Sequence edits in a nanobody directed at a Solimonas protein

The target was the Regulator of ribonuclease activity B domain-containing protein from Solimonas.

Target sequence: MSEEATLEGEHREREQNRLAVEALEDNGDDLATPREIDHFIYFDDLDGLTRFEQQVQGLGFRLRHHVETEQGRPGLQVYRIDIPSLERIDEVTLPLYRAALACGGQYDGWESQVVE

Starting nanobody (VHH), numbered sequentially along the chain: QVQLQESGGGLVQPGGSLTLSCAASGYSVSSYNFGWFRQAPGKENEGVAAIRGNIGLRTYADSVKGRFTISRDNAKDTVYLRMNSLKPEDTAIYYCASQDSKTVFKGRYDYWGQGTQVTVSS

Modelled complex:
């Protein structure tokens, strides 16, 4: 993957993060309380999944579930306690996005409960 | 506006099978996440299965893993729940629900069907 294509992908992830944070705020989230944030990633094969899981475990993420795409591709739901503020969320998700690409996978977004 | 309608519920013996359908109208299927929820008498609403995003990541409650399968048919705008090896404990009203796939809200779904009754009894 070219450097230019990688930068474009990261820009899209930042834009999605802005929209997601705005949605939390619009629904009453204070954007300041730590909470578990779940992340979803899928992979071309189990070797990539295994490499990704080991890498992100070193960053403090824990496994919640092994998951699967409807086409049978392996995936992970991992979580960590983070603050989903505009100042912090890219620092949380972009390392996962980059690790997913390096491991033959695709970062597929995140979820949080609304914390008022 | 999205409208959801469940069908396929009924009375079935323990060990039996049913397939629930959720017909979706008024939206682009690729823009929504879908879940099946159930509510038994006197219990809180429980998430049973979900299919998330364009790639269709599937998740299941531990109580149904290995017995239930969520799927969808984008050409028919329909989401399914195939239920095998049914137990009396699976007796509940089953609801289909959806949320915009750009939503980050864990466990909060915007559109809900009316529900379909599943009764597992001899």
């Amino acid at each position: 993957m070219s450097e230019e294509a990688t930068l474009e992908g990261e820009h899209r992830e930042r834009e999605q993060n802005r929209l997601a944070v705005e949605a939390l705020e619009d629904n009453g989230d204070d954007l300041a309380t730590p909470r578990e944030i779940d992340h979803f990633i899928y992979f071309d094969d189990l070797d990539g999944l295994t490499r990704f899981e080991q890498q992100v475990q070193g960053l403090g993420f824990r496994l919640r579930h092994h998951v699967e795409t409807e086409q049978g591709r392996p995936g992970l739901q991992v979580y960590r306690i983070d603050i989903p503020s505009l100042e912090r969320i890219d620092e949380v998700t972009l390392p996962l996005y980059r690790a997913a690409l390096a491991c033959g996978g695709q970062y597929d977004g995140w979820e949080s409960q609304v914390v008022e | 506006q999205v409208q959801l309608q469940e069908s396929g519920g009924g009375l079935v013996q323990p060990g039996g099978s049913l397939t629930l359908s959720c017909a979706a109208s008024g939206y682009s299927v690729s823009s929504y996440n879908f879940g099946w929820f159930r509510q038994a008498p006197g219990k809180e609403n429980e998430g049973v299965a979900a299919i998330r995003g364009n790639i269709g990541l599937r998740t299941y409650a531990d109580s149904v893993k290995g017995r239930f399968t969520i799927s969808r048919d984008n050409a028919k705008d329909t989401v399914y729940l195939r239920m095998n090896s049914l137990k009396p404990e699976d007796t509940a009203i089953y609801y289909c629900a959806s949320q915009d796939s750009k939503t980050v809200f864990k466990g909060r779904y915007d559109y809900w069907g009316q529900g379909t009754q599943v009764t597992v009894s001899s």

All structures and binding outcomes described here were computed rather than measured.

Step 1. The CDR3 edit F105H scored below the starting design, which remained the reference. Binder Phe105 had rested against target Ala23, Leu24 and Asn27 on a helix, and Val114 on a loop. Histidine hydrogen-bonded to Asn27 and still reached Val114, but lost Ala23 and Leu24. Although binder Arg108 also gained a salt bridge to target Glu116, the new polar contacts apparently did not make up for uncovering the nonpolar helix surface.

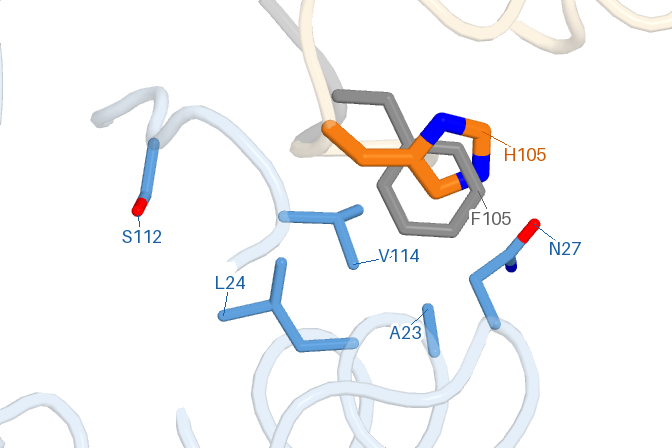
F105H near target Ala23, Leu24, Asn27 and Val114, with the old side chain gray, the new one orange and target residues blue. Only one of the repeated predictions is pictured each time, with dashes for its possible hydrogen bonds; the text goes by what most predictions agree on, which may be fewer bonds.

Step 2. With K106G in CDR3, predicted binding was much weaker than for the reference. Binder Lys106 had formed a salt bridge with target Asp38 and lain along Glu111, Ser112 and Gln113, despite the nearby positive charge of target Arg64. Glycine preserved the backbone hydrogen bond to Ser112 and added one to Gln113. The loss therefore probably reflected the missing charge and side-chain packing.

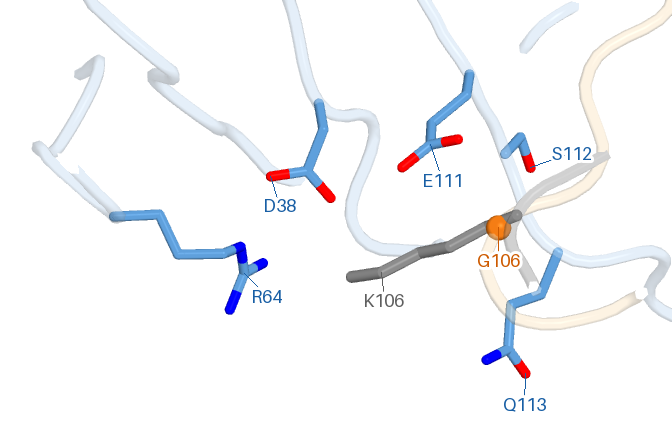
K106G with target Asp38, Arg64, Glu111, Ser112 and Gln113.

Step 3. K106R was predicted to diminish binding greatly and was not retained. Arginine kept the salt bridge to target Asp38 and the backbone bond to Ser112, remained near Arg64, and added a hydrogen bond to the Glu36 backbone. However, it no longer fitted against target Glu111, Ser112 and Gln113. Positive charge alone thus seemed insufficient, and the slimmer lysine may have suited this surface better.

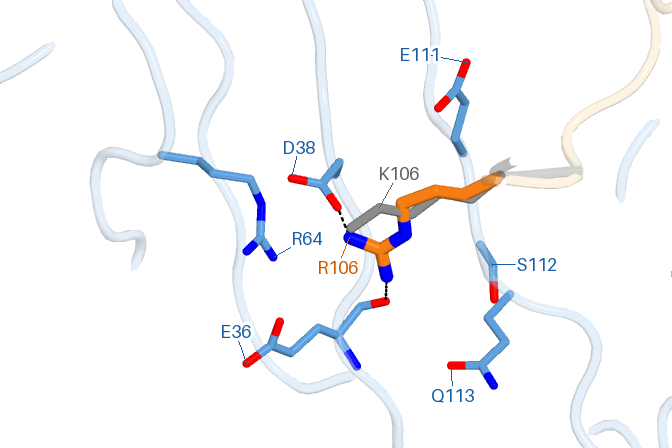
K106R with target Glu36, Asp38, Arg64 and Glu111 to Gln113.

Step 4. Computed binding went down sharply with the CDR2 edit G56P. In the reference, binder Gly56 shared a backbone hydrogen bond with target Glu70. The variant could not be placed reliably on the target, leaving its contacts unknown. Proline lacks an amide hydrogen and restricts backbone angles, either of which could have disrupted this pairing.

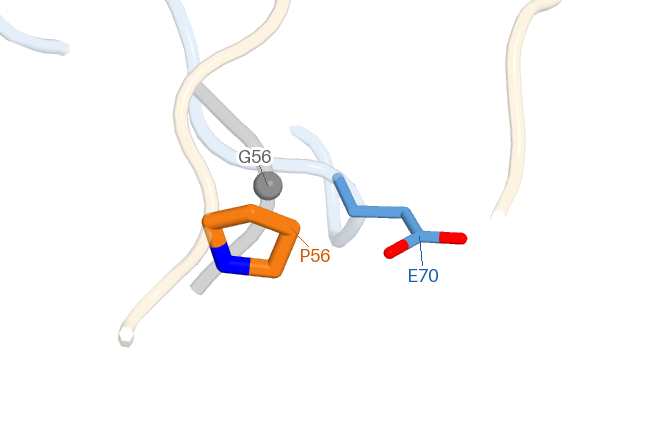
G56P with target Glu70.

Step 5. F105W scored far below the reference. Tryptophan still touched target Leu24, Asn27 and Val114, but lost the contact that phenylalanine had made with Ala23. The larger ring may have been unable to settle against the helix in the same way, although this small change in contacts did not fully explain so large a drop.

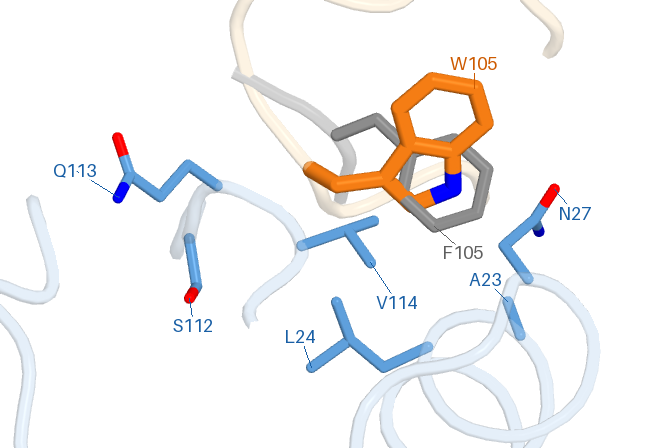
F105W with target Ala23, Leu24, Asn27 and Val114.

Step 6. I55M+L57P+F105L, spanning CDR2 and CDR3, was expected to hurt binding severely and was discarded. Binder Met55 kept target Tyr42 and Thr69, adding Arg73 and a backbone bond to Glu70. Binder Pro57 touched Tyr42 and Val67 in place of leucine's partners Phe40, Thr69 and Asp108, while Leu105 retained only Leu24. The salt bridge from binder Arg58 to target Glu68 also disappeared. The effect could not be assigned to any single edit.

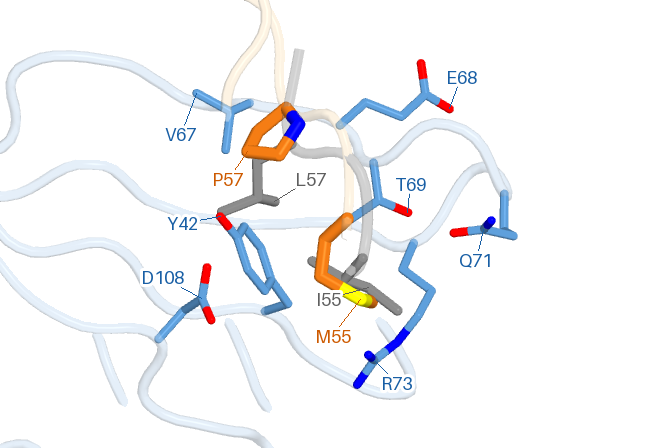
I55M+L57P with target Tyr42, Val67, Thr69, Arg73 and Asp108.

Step 7. Predicted binding was far weaker with R52L in CDR2. Binder Arg52 had leaned on target Phe40, formed salt bridges with Asp108 and Glu111, and hydrogen-bonded to the Asp108 backbone. No dependable binding geometry emerged for the variant. A shorter, uncharged side chain cannot supply those polar bonds, suggesting that arginine anchored CDR2 to this acidic part of the target's sheet.

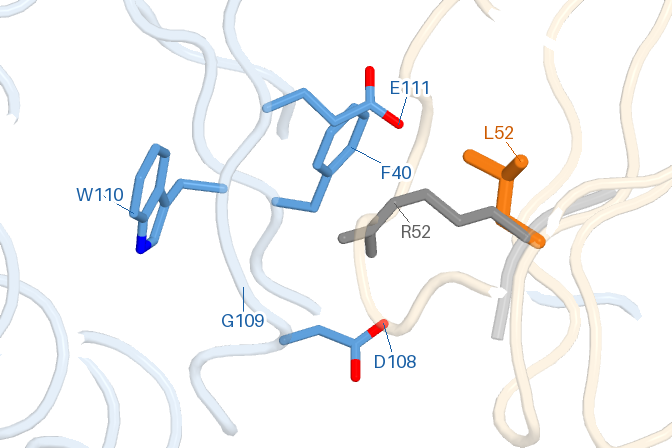
R52L overlaid on the earlier design's pose, with target Phe40, Asp108 and Glu111.

Step 8. The CDR2 edit L57I was predicted to boost binding, and the variant became the reference. Like leucine, isoleucine contacted target Phe40 and Asp108, but it exchanged Thr69 for Val67. Branching closer to the backbone plausibly gave a better fit to the hydrophobic strand surface formed by Phe40 and Val67, without any change in side-chain size.

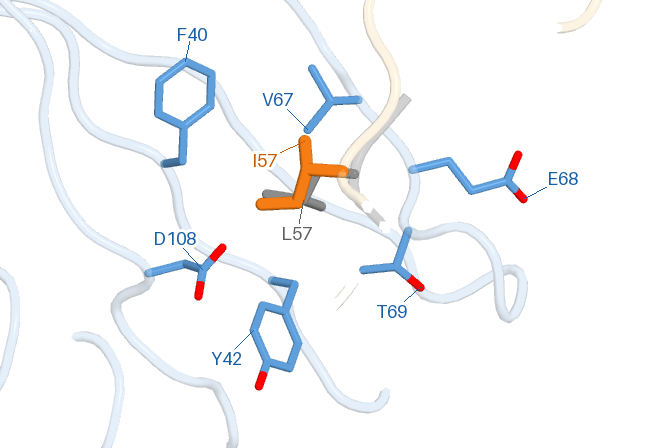
L57I with target Phe40, Val67, Thr69 and Asp108.

Step 9. R52K+I57V+F105L scored far below the new reference and was dropped. The modelled complex was too uncertain to show what became of the contacts of binder Arg52 and Ile57 around target Phe40 and Asp108, or of binder Phe105 on the helix. Each edit kept the general chemistry while shrinking the side chain. Several contacts may have loosened together, but one edit could equally have dominated.

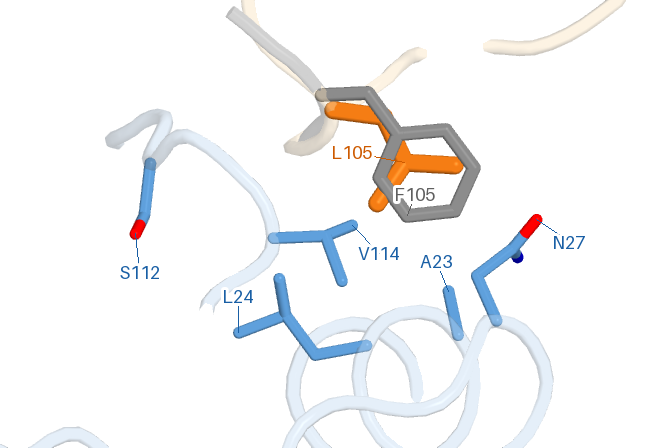
F105L with target Ala23, Leu24, Asn27 and Val114.

Step 10. Computed binding went up with V104P in CDR3, which joined L57I in the reference. Proline met the same target residues as valine, namely Ala20, Leu24 and Trp110, and preserved the backbone bond to Ser112. Elsewhere, binder Arg108 lost a contact with target Val114. The contacts thus did not explain the gain. One possibility was that proline held the loop in its bound shape while still presenting a compact nonpolar surface.

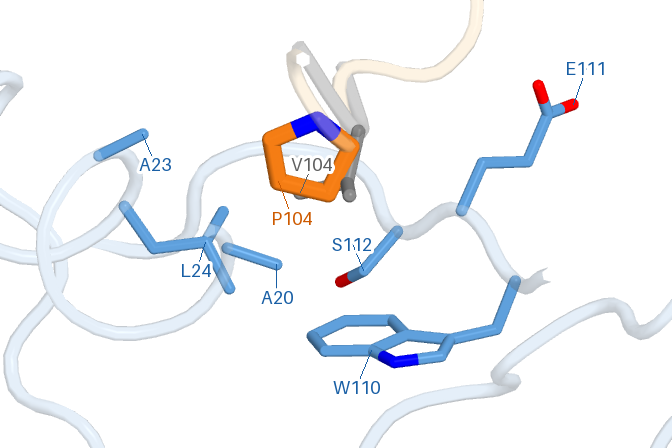
V104P with target Ala20, Leu24, Trp110 and Ser112.

Step 11. N54G+I55V+R58K in CDR2 gave stronger predicted binding, and all three edits were carried into the reference. Binder Asn54 had only grazed target Glu70, and glycine made no consistent contact. Binder Val55 stayed against target Tyr42 and Thr69 and gained a backbone hydrogen bond with Glu70. Binder Lys58 lost arginine's salt bridge to Glu68, but kept the backbone bond there and lay against Glu70. Better backbone pairing may have contributed, though no edit was tested alone.

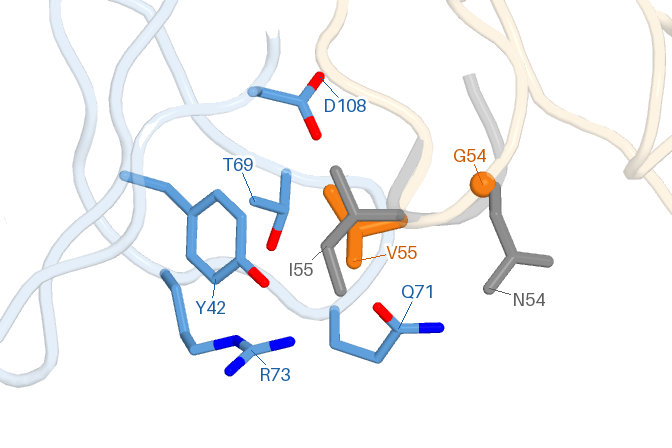
N54G+I55V with target Tyr42, Thr69, Gln71 and Arg73.

Step 12. P104N was expected to hurt binding, so proline was kept. Asparagine maintained the contacts with target Ala20 and Trp110 and the backbone bond to Ser112, but traded Leu24 for Glu111. Binder framework residue Arg72 also stopped resting against target Glu70. A polar amide probably suited this hydrophobic site less well than either valine or proline.

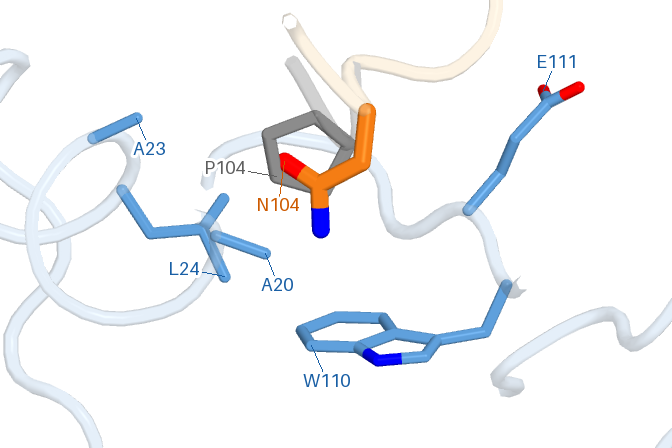
P104N with target Ala20, Leu24, Trp110 and Glu111.

Step 13. With I57R+K106E+R108Y, computed binding went down steeply, and the reference stood. Binder Arg57 kept target Phe40 and formed a salt bridge with Glu111 but lost Val67 and Asp108, while binder Arg52 lost its hold on Phe40 and Asp108. Binder Glu106 gave up lysine's interactions, including the Asp38 salt bridge, and brought negative charge close to Glu111. In CDR3, Tyr108 touched target Val114 instead of bonding to Asn27, and Lys102 reached target Leu19. Competition between the arginines and charge repulsion were plausible but inseparable causes.

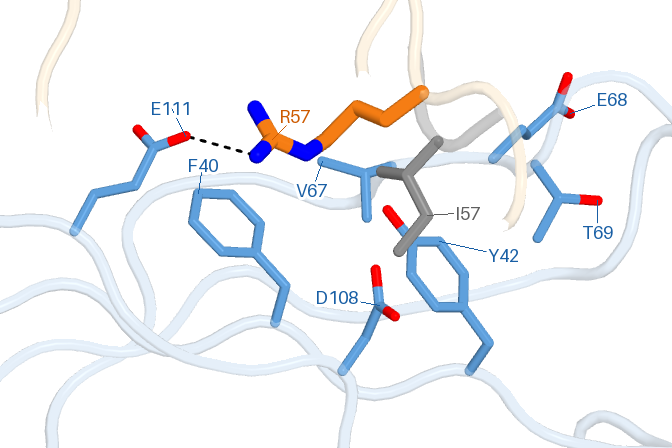
I57R with target Phe40, Val67, Asp108 and Glu111.

Step 14. G56H was predicted to diminish binding sharply. The variant had no trustworthy placement on the target, so the fate of the backbone bond between binder Gly56 and target Glu70 was unknown. Histidine, unlike proline, has an amide hydrogen, yet it also fared badly. Together these edits suggested that the position depended on glycine's small size or unusual backbone freedom.

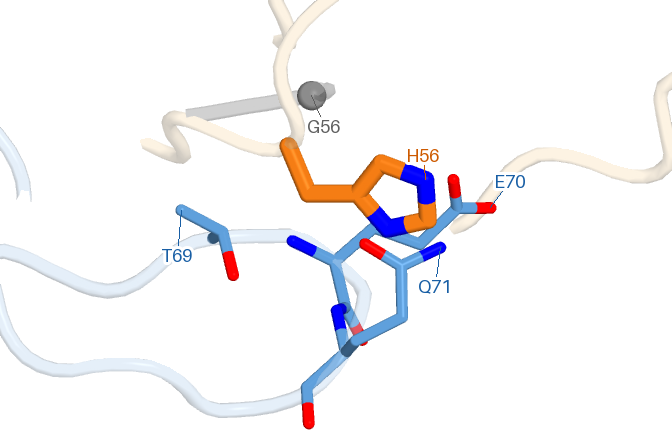
G56H overlaid on the earlier design's pose, with target Thr69, Glu70 and Gln71.

Step 15. F105L on its own left predicted binding about unchanged, and phenylalanine stayed in the reference. Leucine covered the same target residues, Ala23, Leu24, Asn27 and Val114. Binder Thr103 gained contact with Ala23 and binder Arg108 formed a salt bridge to Glu116, whereas binder Pro104 lost its backbone bond to Ser112. An aromatic ring therefore seemed dispensable here. This pointed toward the accompanying edits in steps 6 and 9, although those steps began from different references.

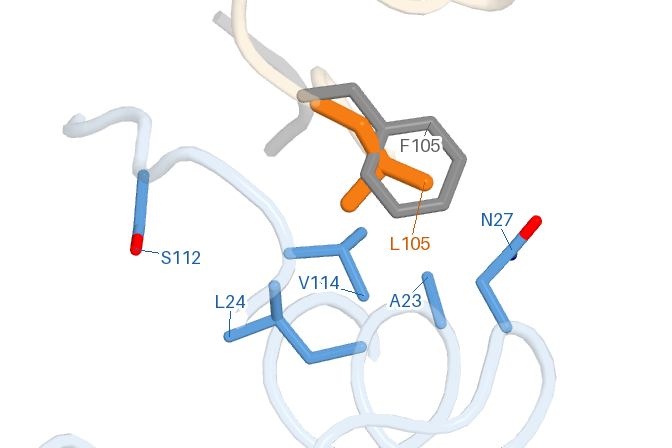
F105L with target Ala23, Leu24, Asn27, Ser112 and Val114.

Step 16. K58Q scored about level with the reference and was not adopted. Glutamine kept the backbone hydrogen bond to target Glu68 but lost lysine's contact with Glu70. Binder Arg72 meanwhile exchanged its packing against Glu70 for a hydrogen bond involving the backbone. Position 58 appeared to contribute mainly through its main chain, with little need for positive charge.

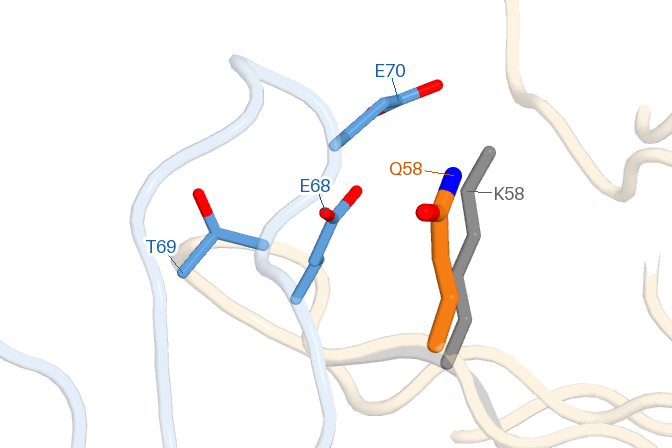
K58Q with target Glu68, Thr69 and Glu70.

Step 17. I57A+F105W+K106S gave much weaker predicted binding than the reference. Binder Ala57 touched only target Tyr42, losing Phe40, Val67 and Asp108. Binder Trp105 kept Asn27 and Val114 but lost Ala23 and Leu24. Binder Ser106 merely brushed Glu111 to Gln113, without the Asp38 salt bridge or Ser112 backbone bond, and binder Arg108 lost its hydrogen bond to Asn27. The result agreed with steps 2 and 5, but the share of each edit was unresolved.

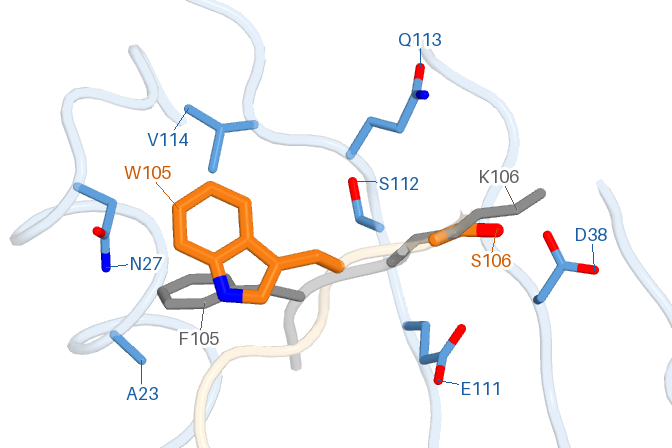
F105W+K106S with target Ala23, Asn27, Asp38 and Glu111 to Val114.

The best design overall was the reference established in step 11. It carried N54G+I55V+L57I+R58K+V104P and scored far above the starting nanobody, with a confidently predicted interface.

Final sequence: QVQLQESGGGLVQPGGSLTLSCAASGYSVSSYNFGWFRQAPGKENEGVAAIRGGVGIKTYADSVKGRFTISRDNAKDTVYLRMNSLKPEDTAIYYCASQDSKTPFKGRYDYWGQGTQVTVSS

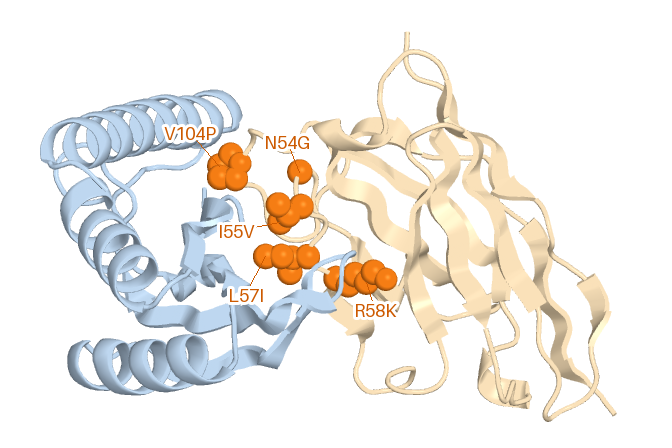
The final complex, with the target pale blue, the binder pale orange and side chains that differ from the start as orange spheres.

On the target's sheet and adjoining loop, the predictions favored a CDR2 with arginine at 52, facing target Asp108 and Glu111, and isoleucine at 57, against Phe40 and Val67. They also favored backbone pairing with target Glu68 and Glu70 through binder positions 55, 56 and 58. Valine fitted at 55, glycine was strongly preferred at 56, and 58 accepted lysine or glutamine. Binder framework residues Lys65 and Arg72 added untested contacts with target His65 and Glu70, respectively.

In CDR3, the predictions favored a compact nonpolar residue at 104, preferably proline, against target Ala20, Leu24 and Trp110, and phenylalanine or leucine at 105, bridging the helix and Val114. Lysine was preferred at 106, where it both paired with target Asp38 and lay along Glu111 to Gln113, while binder Arg108 supplied a hydrogen bond to Asn27. The predictions argued against removing the charge at 52, adding a side chain at 56, placing polar residues at 104 or 105, enlarging 105 to tryptophan, and replacing Lys106, even with arginine.